# Reading an antibody interface with ribosomal protein uL29

The starting design is an antibody Fv that lies across a mostly helical surface of its target, the bacterial large ribosomal subunit protein uL29.

Target sequence: MADKKNSSSAKMEDMRTKTDDQLETDLGDLKKEAFNLRFQAATNQLEKPSRMREVRRTIAQIKTLQTERAKAAAAEKA

Starting design: VH: QITLKESGPTLVKPTQTLTLTCTVSGFSLTENSVHWIRQPPGKALEWLGVIFHNDEEDYNAAFMSRLTITKDNSKNQVVLTMNNMDPVDTATYYCARMTEEGTGLDYWGQGTLVTVSS VL: DIQMTQSPSSLSASVGDRVTITCKASQDIFLETAWYQQKPGKAPKLLIYDGNDRFTGVPDRFSGSGYGTDFTFTISSLQPEDIATYFCQQDSLGRLTFGQGTKLEIK

Predicted structure:
Amino acid sequence: MADKKNSSSAKMEDMRTKTDDQLETDLGDLKKEAFNLRFQAATNQLEKPSRMREVRRTIAQIKTLQTERAKAAAAEKA
Amino acid sequence: QITLKESGPTLVKPTQTLTLTCTVSGFSLTENSVHWIRQPPGKALEWLGVIFHNDEEDYNAAFMSRLTITKDNSKNQVVLTMNNMDPVDTATYYCARMTEEGTGLDYWGQGTLVTVSS
Amino acid sequence: DIQMTQSPSSLSASVGDRVTITCKASQDIFLETAWYQQKPGKAPKLLIYDGNDRFTGVPDRFSGSGYGTDFTFTISSLQPEDIATYFCQQDSLGRLTFGQGTKLEIK
Repeated sequence: MADKKNSSSAKMEDMRTKTDDQLETDLGDLKKEAFNLRFQAATNQLEKPSRMREVRRTIAQIKTLQTERAKAAAAEKA
Repeated sequence: QITLKESGPTLVKPTQTLTLTCTVSGFSLTENSVHWIRQPPGKALEWLGVIFHNDEEDYNAAFMSRLTITKDNSKNQVVLTMNNMDPVDTATYYCARMTEEGTGLDYWGQGTLVTVSS
Repeated sequence: DIQMTQSPSSLSASVGDRVTITCKASQDIFLETAWYQQKPGKAPKLLIYDGNDRFTGVPDRFSGSGYGTDFTFTISSLQPEDIATYFCQQDSLGRLTFGQGTKLEIK
């Protein structure tokens, strides 16, 4: 039986199927969630530290993908 | 137009209590957090504390025993109270707003220099 | 407490130079940094937030980058009006800390 490992590569592959508009909407929603989680952390009300890490990581992944798409678009015009 | 302005005494004697008021305009204290920051002359910025949209507070551990931040949402005022002032507390005191969608203090008051001396 | 160690403490450069300032966080703060410009006698002004987002009205010669613990602020082509002290700041857990500042002078 082969043991498959989950990775951030699989999550990135799922994100690559989204349109630019979908990524921008997701980014905005995640930033709002991150703001609320930071508020909860500051007031000792944070119940799910793992969700806070996940949200922050996902924000960074979306920004990376947006930068890659912007570079690819610039290269096609050249 | 978003503004913040600090007001209060500019000269305080050692052991006295400092009270500074931040008057805000162009945004709601029920939707935004306001921070207090100070800067001793020629030195780095020091974060003092925050009051959040829902009136909860947090403080720099180094100052928490002598700081209180309160606000009045209807008067657009945030108040810093700092007990037992010492000459090392001489600084310019700022209030500032946290951005609505990220991590950064997007609007600052002009600051008020508070001198603590005999 | 999360410490922000900023370097260099001072920097002298010519108009047109590329200027780089760094901040190192004592623990993982993801993208949660901001960069400020402060001119003498004035309050700080926000330039960069969320690691690499430019605040409204900030010229595109100013940029930020980094993730985790190592962050870089860059002025791609220094202008005379960029004489100031620059600060980094973190807000990873709702408590802010600032770097020590970098005084930027023009030769």

Every structure here, and every gain, loss or lack of change in binding, is a computed estimate rather than a measurement. Numbering runs sequentially along each chain. Binder residues carry the label VH or VL, and unlabelled residues belong to the target.

In CDR-H2, VH Phe52, VH His53 and VH Asn54 gather around the target's Phe39, while CDR-H3 reaches Arg38. The light chain faces a positively charged stretch, where VL Glu32 forms salt bridges with Arg38 and Arg56, VL Asp50 with Lys31, and VL Asp53 with Lys31 and Lys63. Each variant is made from the running best and compared with it, beginning with this design.

## The light chain and the basic face

Does the VL p.Leu31Lys + VL p.Asn52Gln variant lose predicted affinity for the target?

Prediction: Yes, a great deal is lost. In the running best, VL Leu31 of CDR-L1 rests against Ala60 and Lys63, and VL Asn52 of CDR-L2 hydrogen-bonds to Lys63. The variant cannot be placed reliably, so its contacts are unknown. A new lysine beside Lys63 may be repelled, although the effects of the two edits cannot be separated.

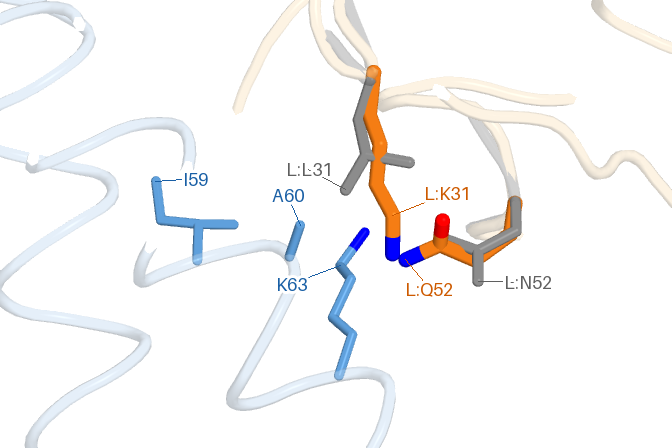
VL p.Leu31Lys + VL p.Asn52Gln are overlaid on the earlier pose near Ile59, Ala60 and Lys63, with old side chains gray, new ones orange and target residues blue. The close-ups each come from a single predicted structure, whose polar contacts are dashed; some don't hold up in repeat predictions, and the text doesn't count them.

Is computed binding diminished in the VH p.Thr103Asp + VL p.Glu32Val + VL p.Asp53Glu variant?

Prediction: Yes, sharply diminished. Valine cannot supply the salt bridges that VL Glu32 makes with Arg38 and Arg56. The other edits put a charge at VH 103, where threonine leans on Arg38, and lengthen the acid that pairs with Lys31 and Lys63. No dependable structure emerges, so disrupted charge pairing is only a plausible explanation.

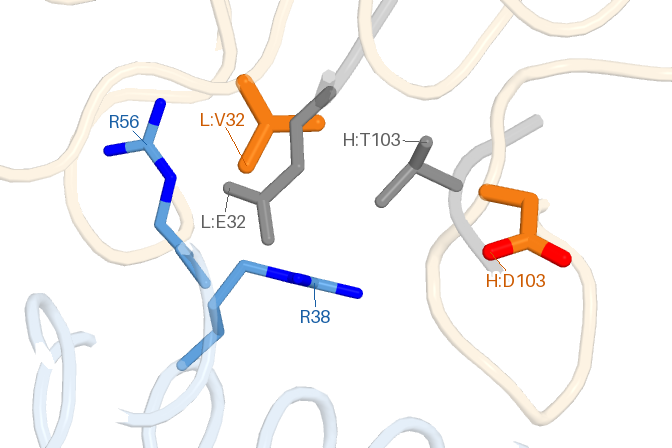
VL p.Glu32Val + VH p.Thr103Asp are shown with Arg38 and Arg56.

Suppose VH p.Asn54Asp + VL p.Glu32Gly + VL p.Leu93Val are introduced. What happens to binding?

Prediction: It probably weakens greatly. The original residues contact Phe39, the Arg38 and Arg56 pair, and Met52, respectively; where their replacements sit is uncertain. Removal of the VL Glu32 carboxylate again accompanies a large loss, which suggests that it matters, though neither variant changes it alone.

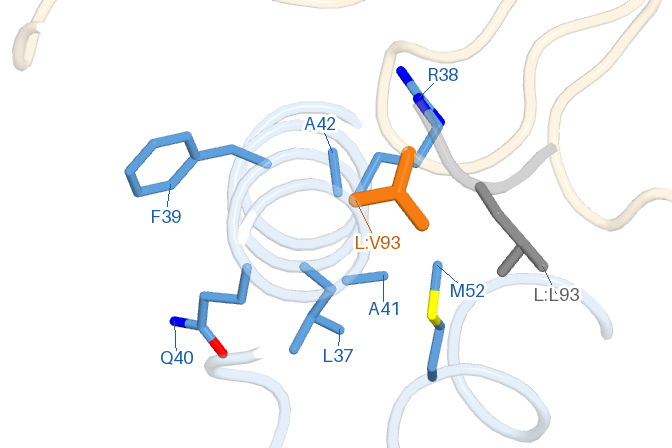
VL p.Leu93Val is overlaid on the earlier pose near Arg38, Ala41, Ala42 and Met52.

Is the target expected to be bound less tightly after VH p.Asp58Phe + VL p.Phe30Val + VL p.Asp50Gly?

Prediction: Yes, far less tightly. Before the edits, VH Asp58 only grazes Ala42, VL Phe30 lies against Arg53 and Arg56, and VL Asp50 pairs with Lys31 and makes a backbone hydrogen bond to Lys63. The variant has no trustworthy placement. Giving up a flat ring beside arginines and an acid beside lysine could each hurt, as could the added bulk near Ala42.

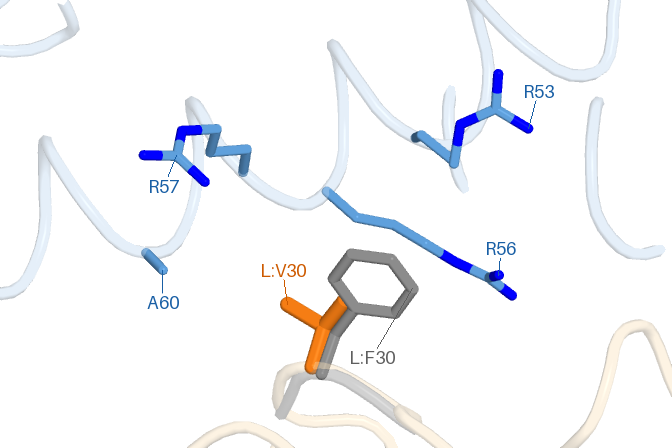
VL p.Phe30Val is overlaid on the earlier pose beside Arg53, Arg56, Arg57 and Ala60.

## The heavy-chain loops around Phe39

Answer with up, down or flat: how does VH p.Phe52Thr + VH p.His53Val + VH p.Glu101Asp affect modelled binding?

Prediction: Down. VH Phe52 covers Phe39, Ala42 and Thr43, VH His53 also meets Phe39, and VH Glu101 of CDR-H3 just brushes Lys31. The new contacts cannot be read with confidence, but exchanging both rings for short, branched side chains probably leaves Phe39 less well covered.

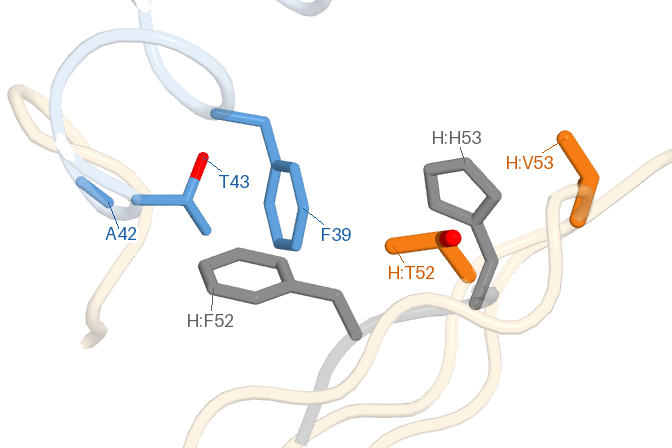
VH p.Phe52Thr + VH p.His53Val appear with Phe39, Ala42 and Thr43.

Does the VH p.Phe52Gly + VL p.Asp53Met variant lose predicted affinity?

Prediction: Yes, and the loss is large. Glycine removes the ring that lies on Phe39, Ala42 and Thr43, while methionine has no charge to offer Lys31 and Lys63. Either edit could be responsible, and the model settles on no clear arrangement. The starting design remains the running best.

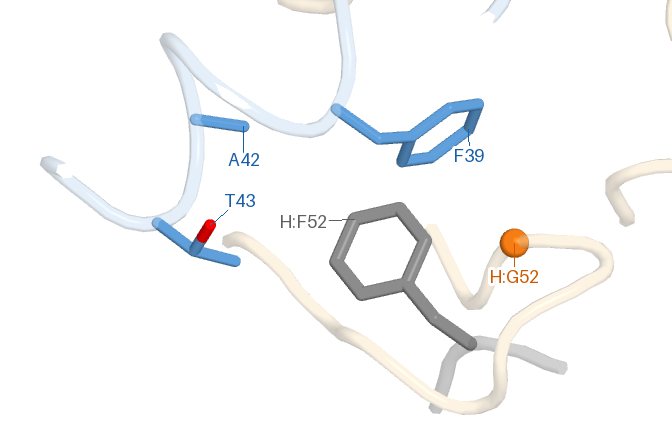
VH p.Phe52Gly is shown beside Phe39, Ala42 and Thr43.

Is computed binding diminished in the VH p.Glu56Gln + VH p.Glu101Tyr + VH p.Gly102Ala variant?

Prediction: No, it is enhanced. VH Gln56 keeps the glutamate's contact with Thr43 and hydrogen bond to Gln45, and also reaches Phe39. VH Tyr101 lies against Lys32 and Phe35, where the glutamate merely skims Lys31. VH Ala102 preserves the backbone hydrogen bond to Arg38, although VH Thr103 eases away from that residue. Better coverage of the target's phenylalanines may explain the gain. All three edits carry forward into the new running best.

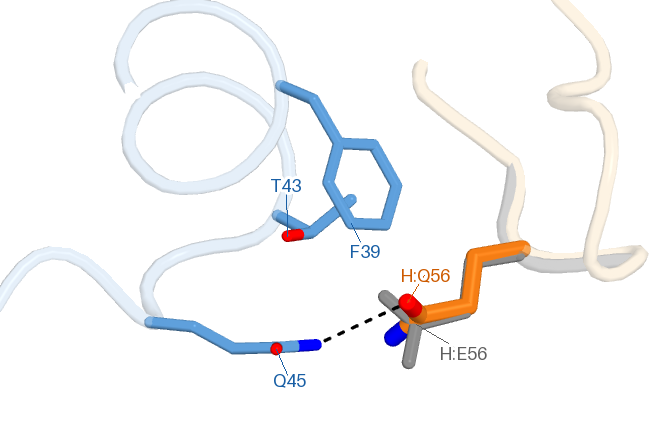
VH p.Glu56Gln is shown with Phe39, Thr43 and Gln45.

Suppose VH p.Phe52Val + VH p.Tyr101Asp + VL p.Asp53Leu are introduced. What happens to binding?

Prediction: It probably becomes much weaker. The edits remove the ring on Phe39, the ring on Lys32 and Phe35, and the acid between Lys31 and Lys63. No reliable complex results, and the loss could reflect packing, charge or both.

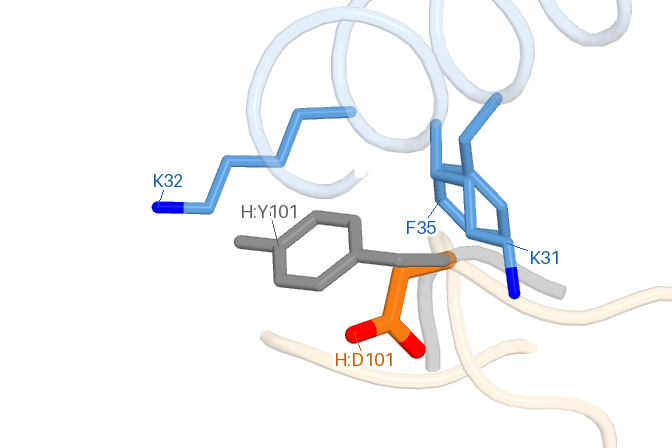
VH p.Tyr101Asp is overlaid on the earlier pose near Lys31, Lys32 and Phe35.

## The light-chain loops near Arg56 and Lys63

Is the target expected to be bound less tightly after VH p.Tyr101His + VL p.Leu31Val + VL p.Ser92Ala?

Prediction: No, about equally tightly. VL Val31 keeps the leucine's contacts with Ala60 and Lys63. VH His101 gives up the tyrosine's packing, VL Ala92 loses the serine's hydrogen bonding to Arg56, and Arg38 loses its links to VH Ala102 and VL Asp91. In possible compensation, VH Glu100 settles against Lys32 and Phe35, and VH Gln56 hydrogen-bonds to Thr43. These edits are not kept.

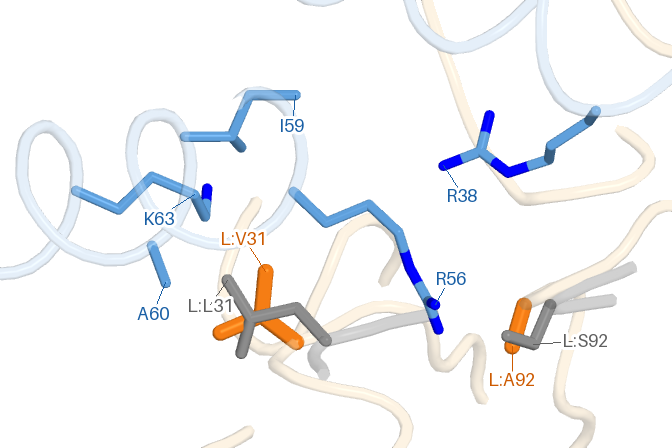
VL p.Leu31Val + VL p.Ser92Ala appear with Arg38, Arg56, Ala60 and Lys63.

Up, down or flat: how does VL p.Asp50Lys + VL p.Leu93Ile affect modelled binding?

Prediction: Down, by a wide margin. Reversing the charge at VL 50 replaces a salt bridge to Lys31 with likely repulsion, and isoleucine reshapes the CDR-L3 side chain that meets Met52. Repulsion is the more obvious chemical explanation, but the edits come together and the variant's placement is unresolved.

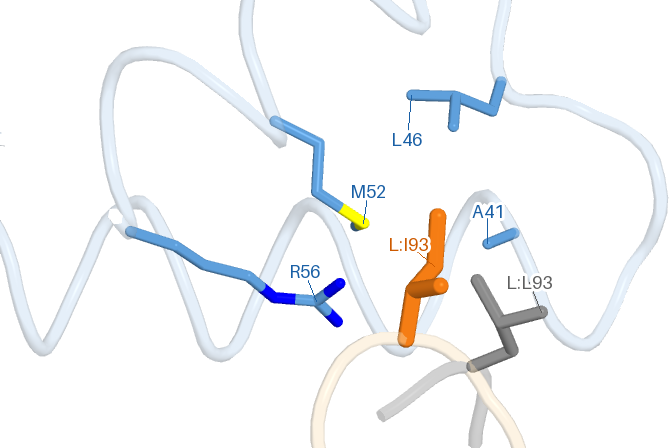
VL p.Leu93Ile is shown with Ala41, Leu46, Met52 and Arg56.

Does the VL p.Asn52Asp + VL p.Asp53Tyr variant lose predicted affinity?

Prediction: Yes, it loses heavily. In effect, the acid moves from VL 53, where it pairs with Lys31 and Lys63, to VL 52, where asparagine hydrogen-bonds to Lys63. The new geometry is uncertain, but a neighbouring negative charge apparently does not make up for putting a bulky tyrosine in the aspartate's place.

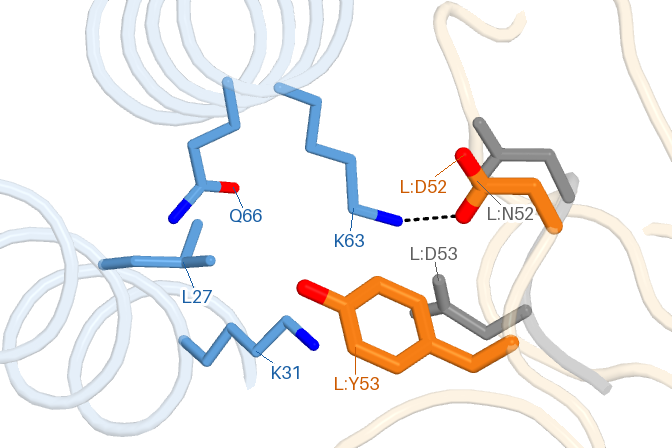
VL p.Asn52Asp + VL p.Asp53Tyr appear with Leu27, Lys31, Lys63 and Gln66.

## The helix from Phe35 to Thr43

Is computed binding diminished in the VH p.Asp58Ala + VH p.Thr103Val variant?

Prediction: No, it is greatly enhanced. VH Ala58 contacts Ala42, as the aspartate does in the running best, and VH Val103 sits against Arg38, which the threonine hardly reaches. Nearby, VL Leu93 gains contact with Ala41 and a backbone-to-backbone hydrogen bond with Ala42, and VL Arg95 also bonds to the Ala42 backbone. VH Ala102 loses its hydrogen bond to Arg38. Removing a charge beside a nonpolar patch may let CDR-L3 close in, but the credit belongs to the pair. Both edits join the running best.

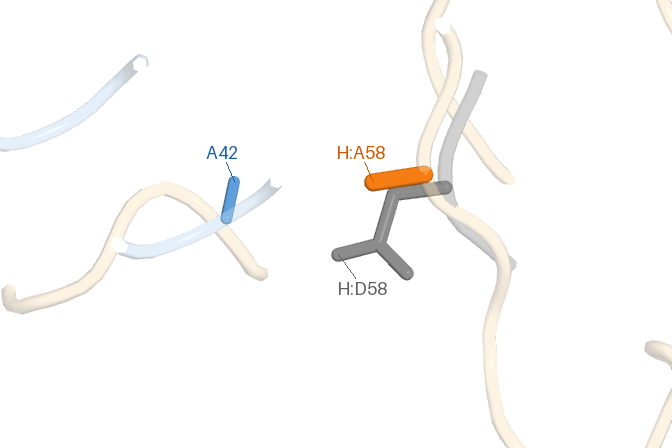
VH p.Asp58Ala is shown next to Ala42.

Suppose VH p.Ser33Pro + VH p.Phe52Tyr + VH p.His53Trp are introduced. What happens to binding?

Prediction: It likely improves. VH Pro33 of CDR-H1 meets Phe35, whereas the serine has no lasting contact. VH Trp53 spans Phe35 and Phe39, where histidine reaches only Phe39, and VH Met98 now touches Phe35 too. VH Tyr52 retains Phe39 and Thr43 but lets go of Ala42. Together the edits seem to enclose the target's aromatic rings more fully, and this variant becomes the running best.

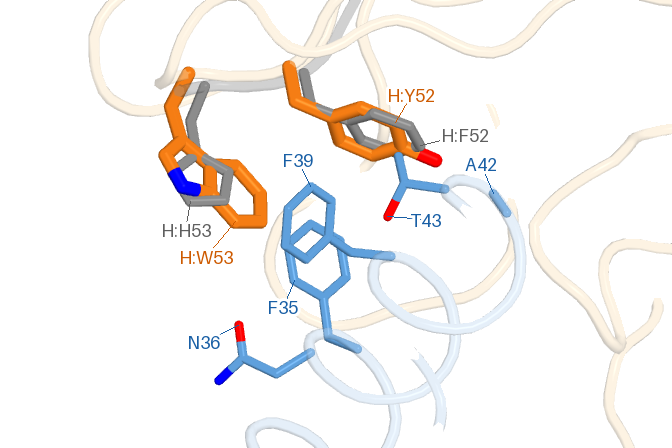
VH p.Phe52Tyr + VH p.His53Trp appear with Phe35, Asn36, Phe39, Ala42 and Thr43.

## CDR-L3, CDR-L1 and the surrounding loops

Is the target expected to be bound less tightly after VL p.Asn52Glu + VL p.Ser92Asp + VL p.Leu93Trp?

Prediction: Yes, less tightly. VL Glu52 turns a hydrogen bond with Lys63 into a salt bridge, VL Trp93 adds Leu46, Pro49 and Arg53 to the leucine's contacts, and VL Asp91 pairs with Arg38. However, VL Asp92 loses the serine's hydrogen bonding to Arg56, and the backbone hydrogen bonds from VL 93 to Ala42 and from VL Asp50 to Lys63 disappear. Those losses may outweigh the wider footprint, though the contacts alone do not settle it.

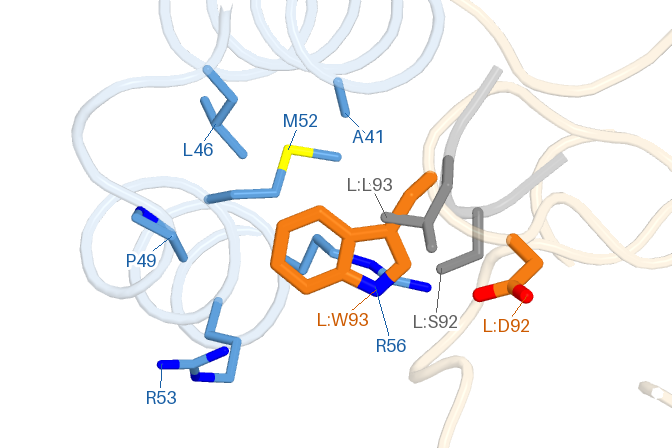
VL p.Ser92Asp + VL p.Leu93Trp are shown with Ala41, Leu46, Pro49, Met52, Arg53 and Arg56.

Up, down or flat: how does VH p.Asn54Leu + VH p.Ala58Ser + VL p.Phe30Glu affect modelled binding?

Prediction: Down. VL Glu30 gains a salt bridge to Arg56 but loses the ring's contact with Arg57. VH Ser58 only grazes Ala42, and VH Leu54 lacks even the asparagine's faint contact with Phe39. Despite some new contacts elsewhere, VH Tyr52 leaves Thr43, VH Val103 leaves Arg38, and VH Gln56 no longer bonds to Gln45. A looser heavy-chain fit may cost more than the added charge pair returns.

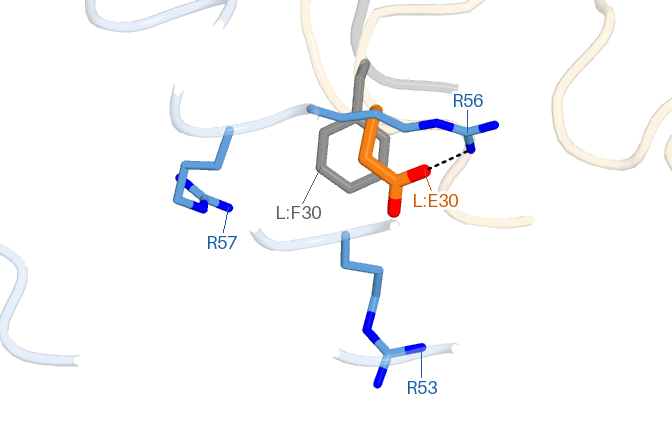
VL p.Phe30Glu appears with Arg53, Arg56 and Arg57.

Does the VH p.Met98Gln + VL p.Phe55Ala variant lose predicted affinity?

Prediction: No, it is roughly preserved. VH Gln98 in CDR-H3 rests on Phe35 as methionine does, perhaps because their reach is similar. Neither phenylalanine nor alanine at VL 55, in CDR-L2, engages the target consistently. The running best is unchanged.

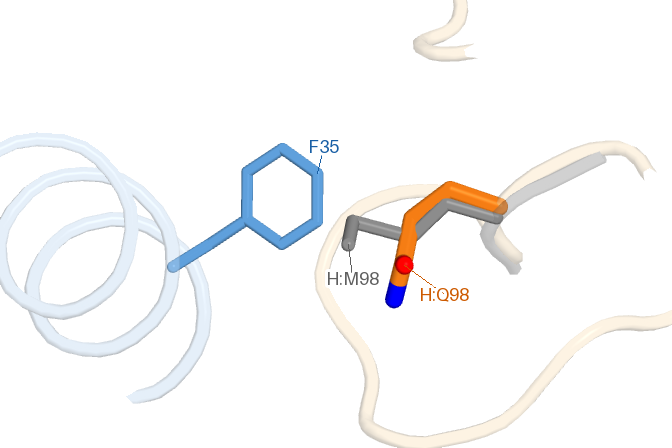
VH p.Met98Gln is shown beside Phe35.

## The whole interface

The overall best design carries VH p.Ser33Pro + VH p.Phe52Tyr + VH p.His53Trp + VH p.Glu56Gln + VH p.Asp58Ala + VH p.Glu101Tyr + VH p.Gly102Ala + VH p.Thr103Val, with the original light chain. It is predicted to bind far better than the starting design, and its interface is modelled with confidence.

Final design: VH: QITLKESGPTLVKPTQTLTLTCTVSGFSLTENPVHWIRQPPGKALEWLGVIYWNDQEAYNAAFMSRLTITKDNSKNQVVLTMNNMDPVDTATYYCARMTEYAVGLDYWGQGTLVTVSS VL: DIQMTQSPSSLSASVGDRVTITCKASQDIFLETAWYQQKPGKAPKLLIYDGNDRFTGVPDRFSGSGYGTDFTFTISSLQPEDIATYFCQQDSLGRLTFGQGTKLEIK

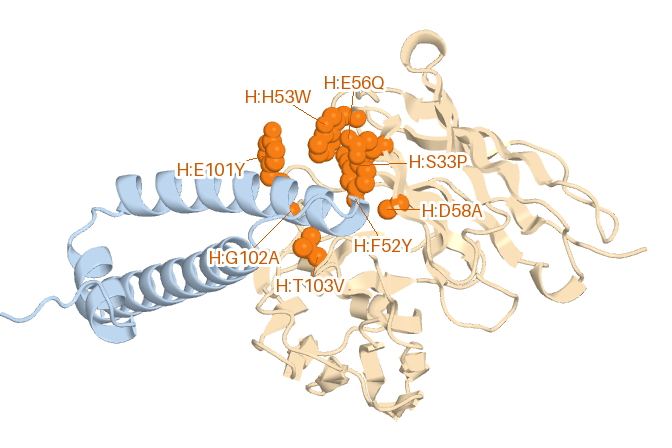
The final complex shows the target in pale blue and the binder in pale orange, with side chains that differ from the start as orange spheres.

What does this target want from a binder? Because every variant combines edits, the preferences at single positions are inferences. Around Phe35 and Phe39, the predictions favor a cover of rings: proline at VH 33, tyrosine at VH 52, tryptophan at VH 53 and tyrosine at VH 101. They also favor uncharged neighbours, with glutamine at VH 56 toward Gln45, alanine at VH 58 against Ala42 and valine at VH 103 against Arg38.

On the basic face, they favor keeping the acids VL Glu32, VL Asp50 and VL Asp53, along with VL Phe30 against the arginines and VL Leu93 against Ala41 and Met52. There appears to be room for glutamine at VH 98, histidine at VH 101, valine at VL 31, and alanine at VL 55 or VL 92.

The predictions disfavor variants that remove the ring at VH 52, replace those light-chain acids, or place lysine near Lys31 and Lys63. Nor do they reward an added salt bridge or a larger side chain when existing hydrogen bonds and packing are given up in the same variant.